User: What surface does this minibinder cover on the DUF1311 domain-containing protein from Pseudomonas?

Target: MMALSGFTNERIPIVYRKASLILCLSCLPFLSQAADYDIKKYCAKVSESVGGSAQIELGCRDLEADAKAEIPAKNASPKILKYCDQVAKSVGGSYQILGGCIDQELEAQAQLDK

Starting binder: SLSLSEIAAFFFRLFTEFFRFFFRNFFNNNGGGGHHEEEEEELRKALLTLRLMARQFMRFMEYFERRRRRRR

Predicted complex (target, then binder):
Amino acid sequence: MMALSGFTNERIPIVYRKASLILCLSCLPFLSQAADYDIKKYCAKVSESVGGSAQIELGCRDLEADAKAEIPAKNASPKILKYCDQVAKSVGGSYQILGGCIDQELEAQAQLDK
Amino acid sequence: SLSLSEIAAFFFRLFTEFFRFFFRNFFNNNGGGGHHEEEEEELRKALLTLRLMARQFMRFMEYFERRRRRRR
């Protein structure tokens, strides 16, 4: 029997206290969504487009890692994230493209709010 | 180690190939224009992507310029 009879919500308040532990479970759909670009693969393509260069590839990886780290602080809305994810994926999945797209969308939003 | 001229040649070549690819695809998709709204959205995305790649190029140049200065 699903004694869950479900509408006894008293058991659920106890579960919410573990939100910090359960974040991993809640984040699974989020992790599989947009923020999982392959930096090594993208930067290998960048390097190959110019004939192969280790310095270009390393610089690309450094800049991608920096851009990835900056994404959360931009506080982009889900709508902006969804749009800019499409743009970033059009070049093979790049955090620099994603971050730049978000910056332009946020700047445009700020202009509209003036 | 890469020189500034090699970096500039790299980005000029990348820019040229991107433009050639973009215009070739644009002409193929725009050959009579019965779907103006879809074509305008695709053009808008392509122009945005081009702008963002130019920004990425400028950041790349700054990155290598900083590394050249630090070698001093």

Expert: It covers a mostly helical patch, where target V50, I56, L63 and I97 offer hydrophobic surface and Y42, D62, Q86, D103 and Q104 offer polar partners. The binder's second helix makes most of the contacts. Every structure and outcome here is computed, and none is measured.

User: What do the binder swaps F10→A, N25→E and M53→L do?

Expert: In the first helix, F10 rests on target V50 and I56, and N25 has no stable contact. In the second, M53 grazes target V91 and I97. The swaps are expected to help, making this variant the current lead. L53 settles against both residues, perhaps fitting that hydrophobic spot better, while A10 keeps only target V50.

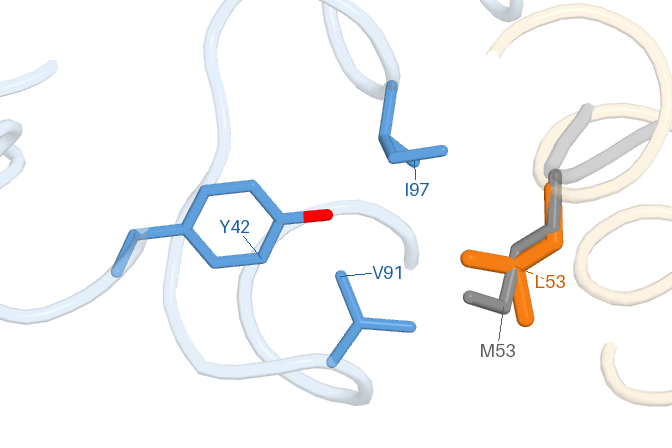
Binder M53→L near target Y42, V91 and I97, with the old side chain gray, the new one orange and target residues blue. Here and below, any dashes link polar atoms that lie close in one sampled model; only those that persist from model to model count as bonds in the text.

User: What about A10→F, R55→A, Q56→H and R59→G?

Expert: A10 touches target V50, R55 forms a salt bridge with target D103, Q56 hydrogen-bonds to target Y42 and lies against Q96, and R59 brushes target L63. This set is expected to hurt badly. No reliable bound arrangement emerges, possibly because two polar anchors change together.

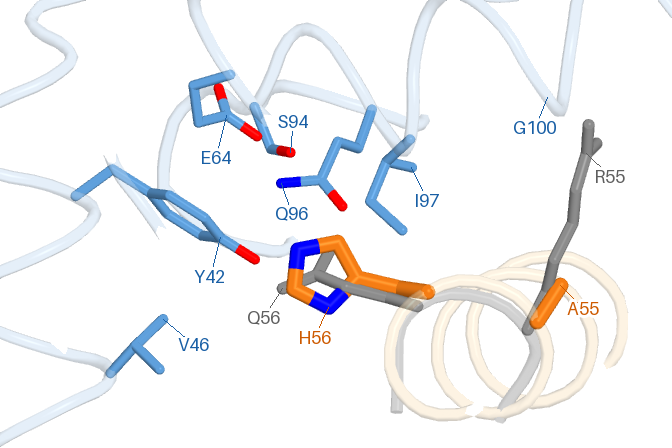
Binder Q56→H and R55→A, with target Y42, Q96 and G100.

User: And L2→V, F60→M and R67→K?

Expert: In the current lead, F60 sits on target C60 and L63, while L2, in the opening loop, and R67 lack steady partners. The variant is expected to help and becomes the current lead. V2 meets target Q55 and I56, and M60 adds target G59. Flexible methionine may suit the shallow surface beside that glycine, though the credit cannot be divided.

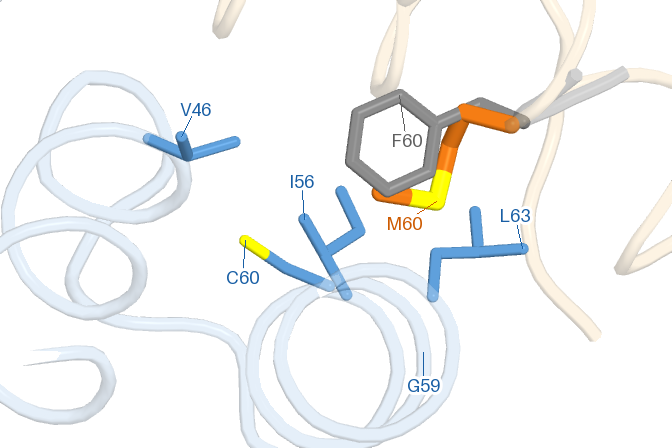
Binder F60→M beside target G59, C60 and L63.

User: How do F12→E, L14→M and H36→E fare?

Expert: Only L14 has a steady partner, target K45. The expected effect is neutral, so the current lead stays. M14 also reaches target Y42 and V46, but that wider contact brings no evident gain.

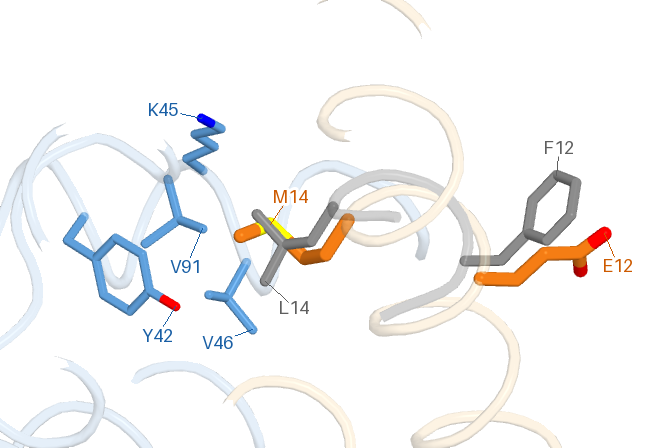
Binder L14→M and F12→E, with target Y42, K45 and V46.

User: What happens with A10→Q, L14→D and F18→N?

Expert: Here A10 touches target V46 and makes a backbone hydrogen bond to target S49. L14 and F18 lean on target K45 and S90, respectively. These swaps are expected to hurt severely. Q10 and N18 hold nothing, D14 only skims target S49 and V50, and binder V2 loses its contacts. This helix face probably needs nonpolar side chains.

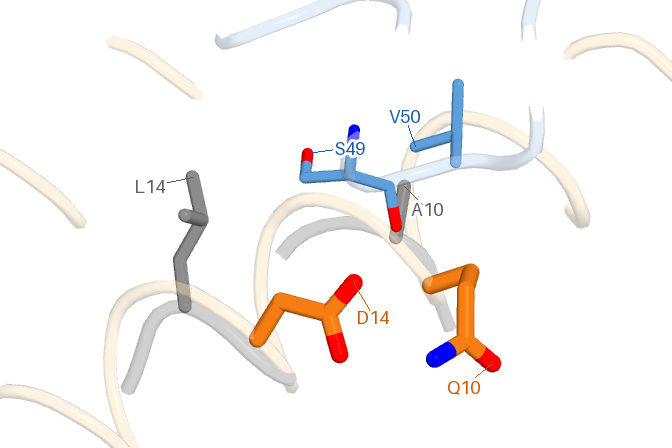
Binder A10→Q and L14→D near target S49 and V50, with the old binder laid onto the new pose.

User: What of R13→S, F21→D and E39→V?

Expert: R13 lies against target S49, F21 against target S90, and E39 has no regular contact. Together the swaps are expected to help, and they carry forward in the current lead. S13 just grazes target S49, while D21 and V39 have no steady partners, so the contacts don't explain the gain.

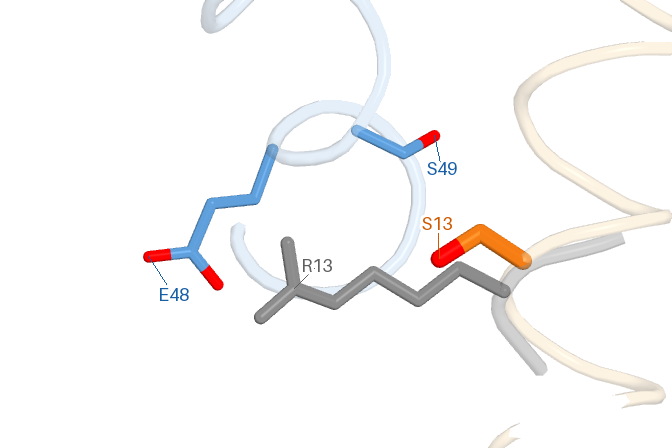
Binder R13→S beside target E48 and S49.

User: Suppose the swaps are V2→S, E17→W and L52→N?

Expert: V2 covers target Q55 and I56, E17 forms a salt bridge with target K45, and L52 nestles against target I97, G100 and C101. That is expected to hurt greatly, and the binder cannot be placed with confidence. Asparagine is plausibly too polar for leucine's spot, since burying an amide without hydrogen-bond partners is costly.

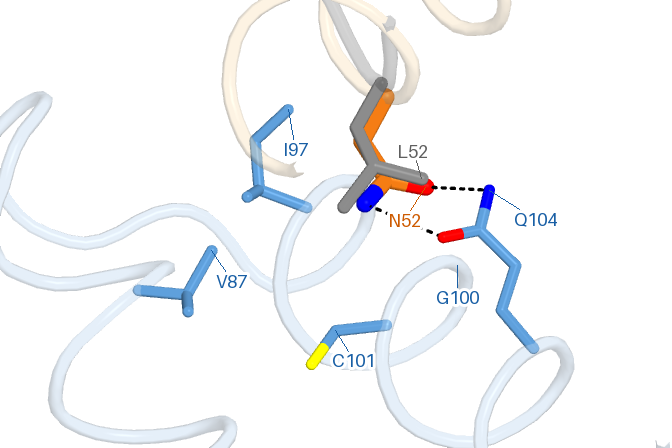
Binder L52→N among target I97, G100 and C101.

User: How about S1→D, E6→L and L14→M?

Expert: S1 brushes target Q55, E6 brushes target V50 and I56, and L14 rests on target K45 and V46. The trio is expected to neither help nor hurt, and is not kept. L6 makes fuller contact with the same hydrophobic pair and M14 adds target Y42, so the lack of gain is unexplained.

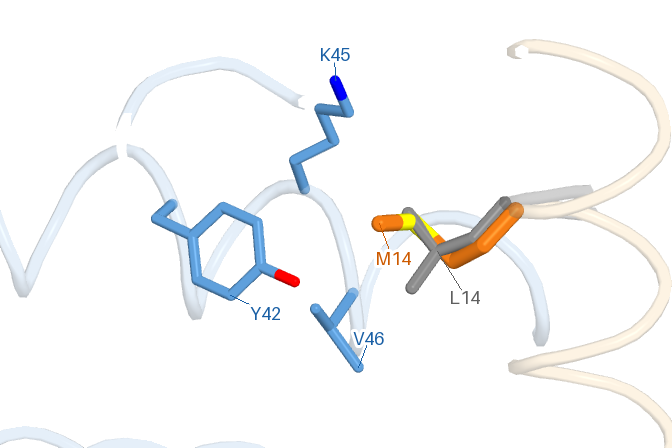
Binder L14→M with target Y42, K45 and V46.

User: And L53→I, Q56→V and M60→L?

Expert: L53 contacts target V91 and I97, Q56 bonds to target Y42, and M60 spans target G59, C60 and L63. The changes are expected to hurt substantially. I53 loses target I97, V56 loses target Y42, and L60 loses target C60. Valine's side chain cannot hydrogen-bond, and the other losses suggest that shape matters alongside hydrophobicity.

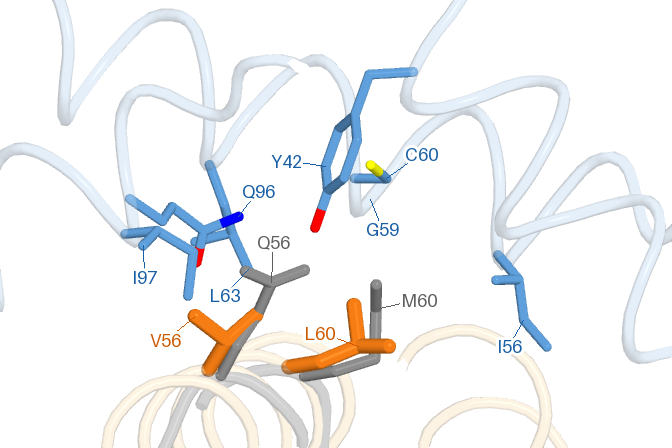
Binder Q56→V and M60→L near target Y42, C60, L63 and Q96.

User: What follows from E17→K, L53→F and Y63→R?

Expert: E17 pairs with target K45, and L53 touches target V91 and I97. Y63 lies across target G59, D62 and L63, hydrogen-bonding to the aspartate. Expect this to hurt heavily. No dependable complex is predicted. Phenylalanine may crowd its site, and arginine may be a poor substitute for a flat ring.

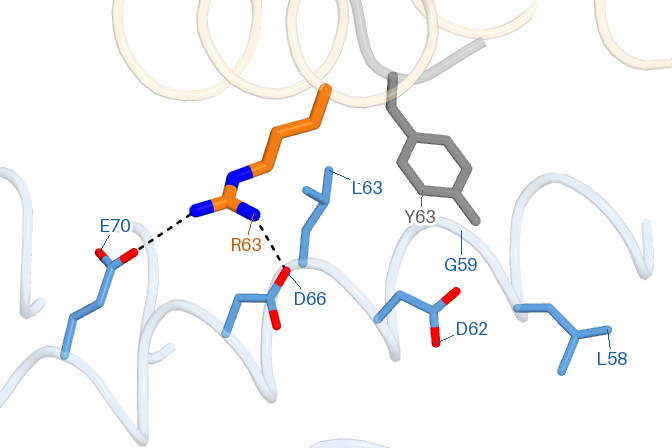
Binder Y63→R beside target G59, D62 and L63.

User: What about E6→I, E17→K and R55→E?

Expert: E6 skims target V50 and I56, while E17 and R55 form salt bridges with target K45 and D103. The combination is expected to hurt. I6 sits more fully on the hydrophobic pair, but both bridges vanish. Each reversal brings like charges near each other, which may outweigh the added packing.

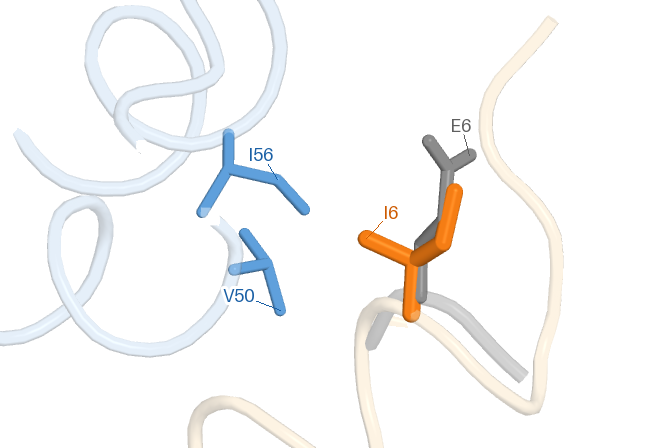
Binder E6→I with target V50 and I56.

User: How does a variant with A9→S, K45→T and M60→L do?

Expert: A9 grazes target S49 and V50. Binder K45 lies along target Y83 and V87 and hydrogen-bonds to target Q86, while M60 covers target G59, C60 and L63. These swaps are expected to hurt. S9 changes little, T45 has only a hydrogen bond to target Y83, and L60 misses target C60. The shorter side chains probably lack reach.

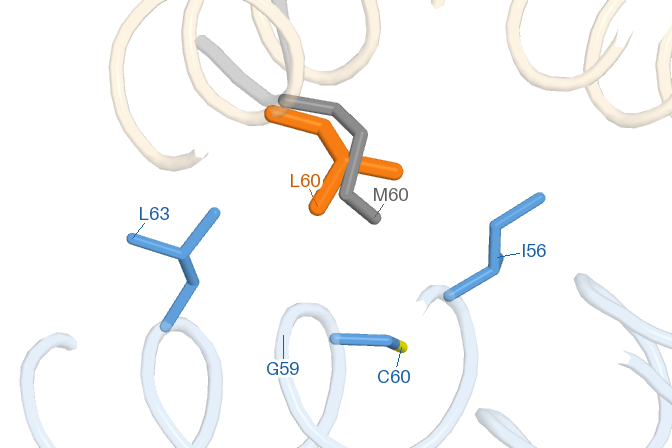
Binder M60→L near target G59, C60 and L63.

User: And L14→V, Q56→V and R71→Q?

Expert: L14 touches target K45 and V46, Q56 engages target Y42 and Q96, and R71 has no lasting contact. Replacing them this way is expected to hurt. V14 scarcely reaches target V46, and V56 rests on target Q96 and I97 without the bond to Y42. Either loss could be responsible.

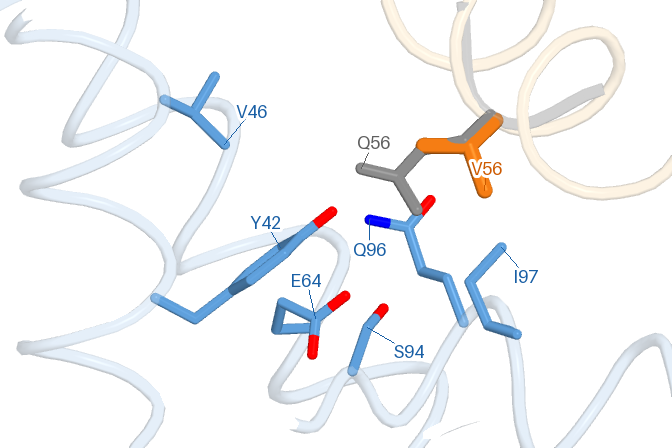
Binder Q56→V with target Y42, Q96 and I97.

User: What do A9→T, F18→T, Q56→S and M60→Q do?

Expert: A9 skims target S49 and V50, F18 meets target S90, Q56 bonds to target Y42, and M60 spans target G59, C60 and L63. On balance, the set is expected to hurt. T9 settles on target V50 and Q60 hydrogen-bonds to the backbone of target I56 and C60, but T18 and S56 make only glancing contacts, which may cost more.

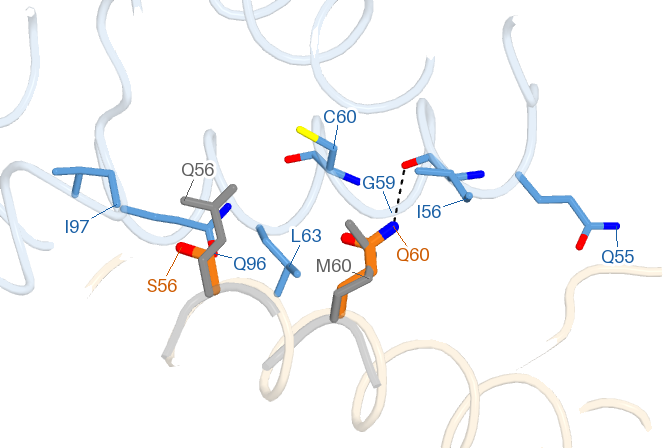
Binder M60→Q and Q56→S near target I56, C60, Q96 and I97.

User: What if the swaps are F18→T, K45→N and T49→V?

Expert: F18 rests on target S90, binder K45 engages target Y83, Q86 and V87, and T49 brushes target V87, S90 and V91. The variant is expected to hurt binding. T18 only grazes target V91, N45 just bonds to target Y83, and V49 adds nothing. Thinner packing along this target helix is the likely cause.

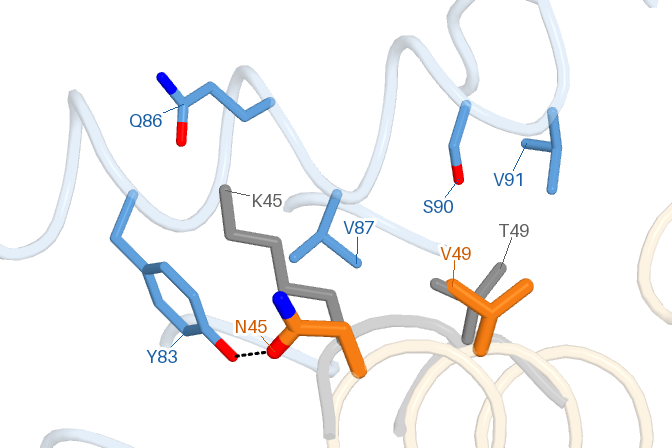
Binder K45→N and T49→V along target Y83, Q86, V87 and S90.

User: How about S1→N, L14→V, N29→V and Q56→N?

Expert: S1 skims target Q55, L14 touches target K45 and V46, N29 has no steady partner, and Q56 holds target Y42 and Q96. This group is expected to hurt. V14 retains only target V46, and N56 only target Q96. Asparagine keeps glutamine's amide but, being one carbon shorter, apparently cannot reach the tyrosine.

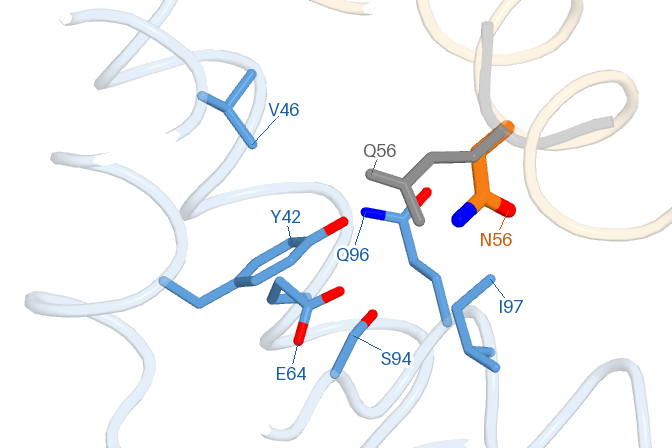
Binder Q56→N near target Y42, S94 and Q96.

User: And S13→K, E17→P and Q56→R?

Expert: S13 brushes target S49, E17 pairs with target K45, and Q56 bonds to target Y42. These are expected to hurt a great deal, leaving no trustworthy placement. Proline may disrupt the first helix, and arginine may be too bulky for glutamine's site.

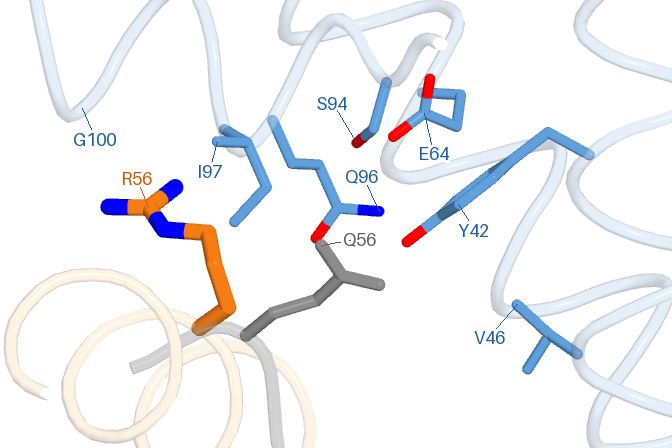
Binder Q56→R among target Y42, E64, S94 and Q96.

User: What comes of L4→N, E6→L, L14→M and E17→D?

Expert: L4 has no stable contact, E6 grazes target V50 and I56, L14 touches target K45 and V46, and E17 bridges to target K45. The swaps are expected to help, and this variant becomes the current lead. L6 covers the hydrophobic pair, M14 adds target Y42, and neither N4 nor D17 has a steady partner. The packing may contribute, but E6→L and L14→M are neutral alongside S1→D, and the contacts don't explain the difference.

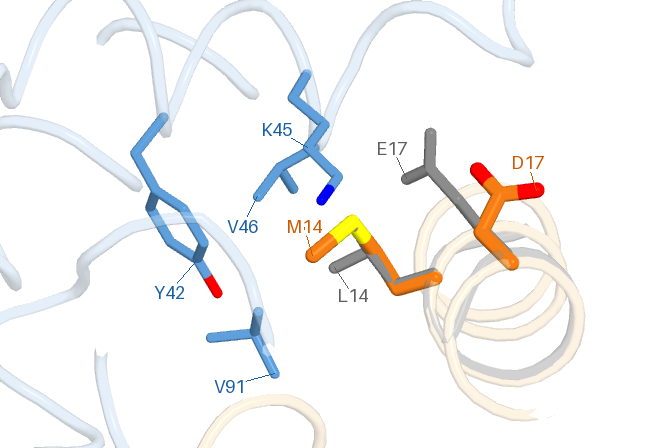
Binder L14→M and E17→D with target Y42, K45 and V46.

User: What about S13→Y, K45→S and Y63→R?

Expert: S13 skims target S49, binder K45 engages target Y83, Q86 and V87, and Y63 covers target G59, D62 and L63. Such a change is expected to hurt sharply. No convincing complex appears, perhaps because the second helix loses two widely spaced supports.

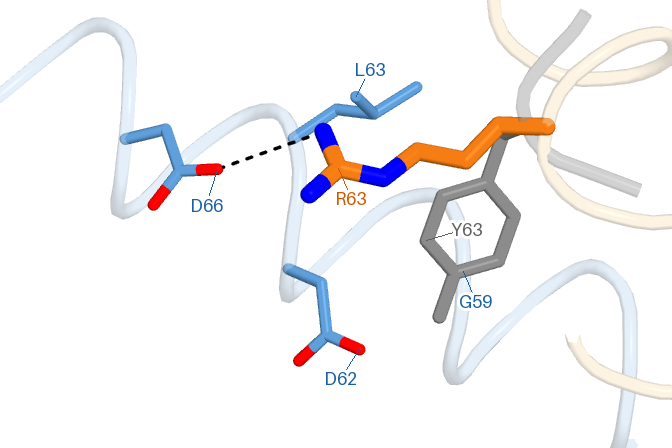
Binder Y63→R near target G59, D62, L63 and D66.

User: Which design is best overall?

Expert: It is the current lead: SVSNSLIAAAFFSMFTDFFRDFFREFFNNNGGGGHHEEVEEELRKALLTLRLLARQFMRMMEYFERKRRRRR

It carries L2→V, L4→N, E6→L, F10→A, R13→S, L14→M, E17→D, F21→D, N25→E, M53→L, F60→M and R67→K. It is predicted to be far better than the start, with a confidently modelled interface.

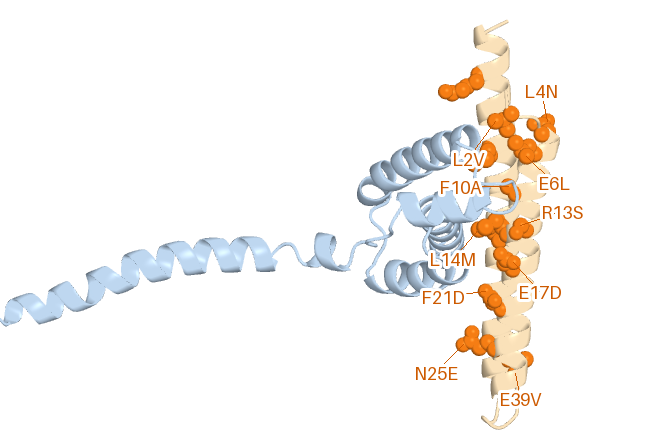
The whole final complex, with the target pale blue, the binder pale orange and side chains that differ from the start as orange spheres.

User: What does this target want from a binder?

Expert: The predictions favor a hydrophobic center on the second helix: L52 on target I97, G100 and C101, L53 on target V91 and I97, and flexible M60 on target I56 and C60. Alongside, they favor polar side chains with reach: Q56 to target Y42 and S94, R55 to target D103, binder K45 to target Q86, and aromatic Y63 to target D62. Nonpolar binder V2, L6, A10, F11, M14 and F18 extend the covered surface.

Because the swaps come in groups, each preference is an inference. The most consistent is to keep binder Q56, since every variant replacing it fares worse. The predictions also argue against shortening binder K45, removing the positive charge at binder R55, putting arginine in place of binder Y63, and placing small polar side chains at binder positions 14, 18 or 52.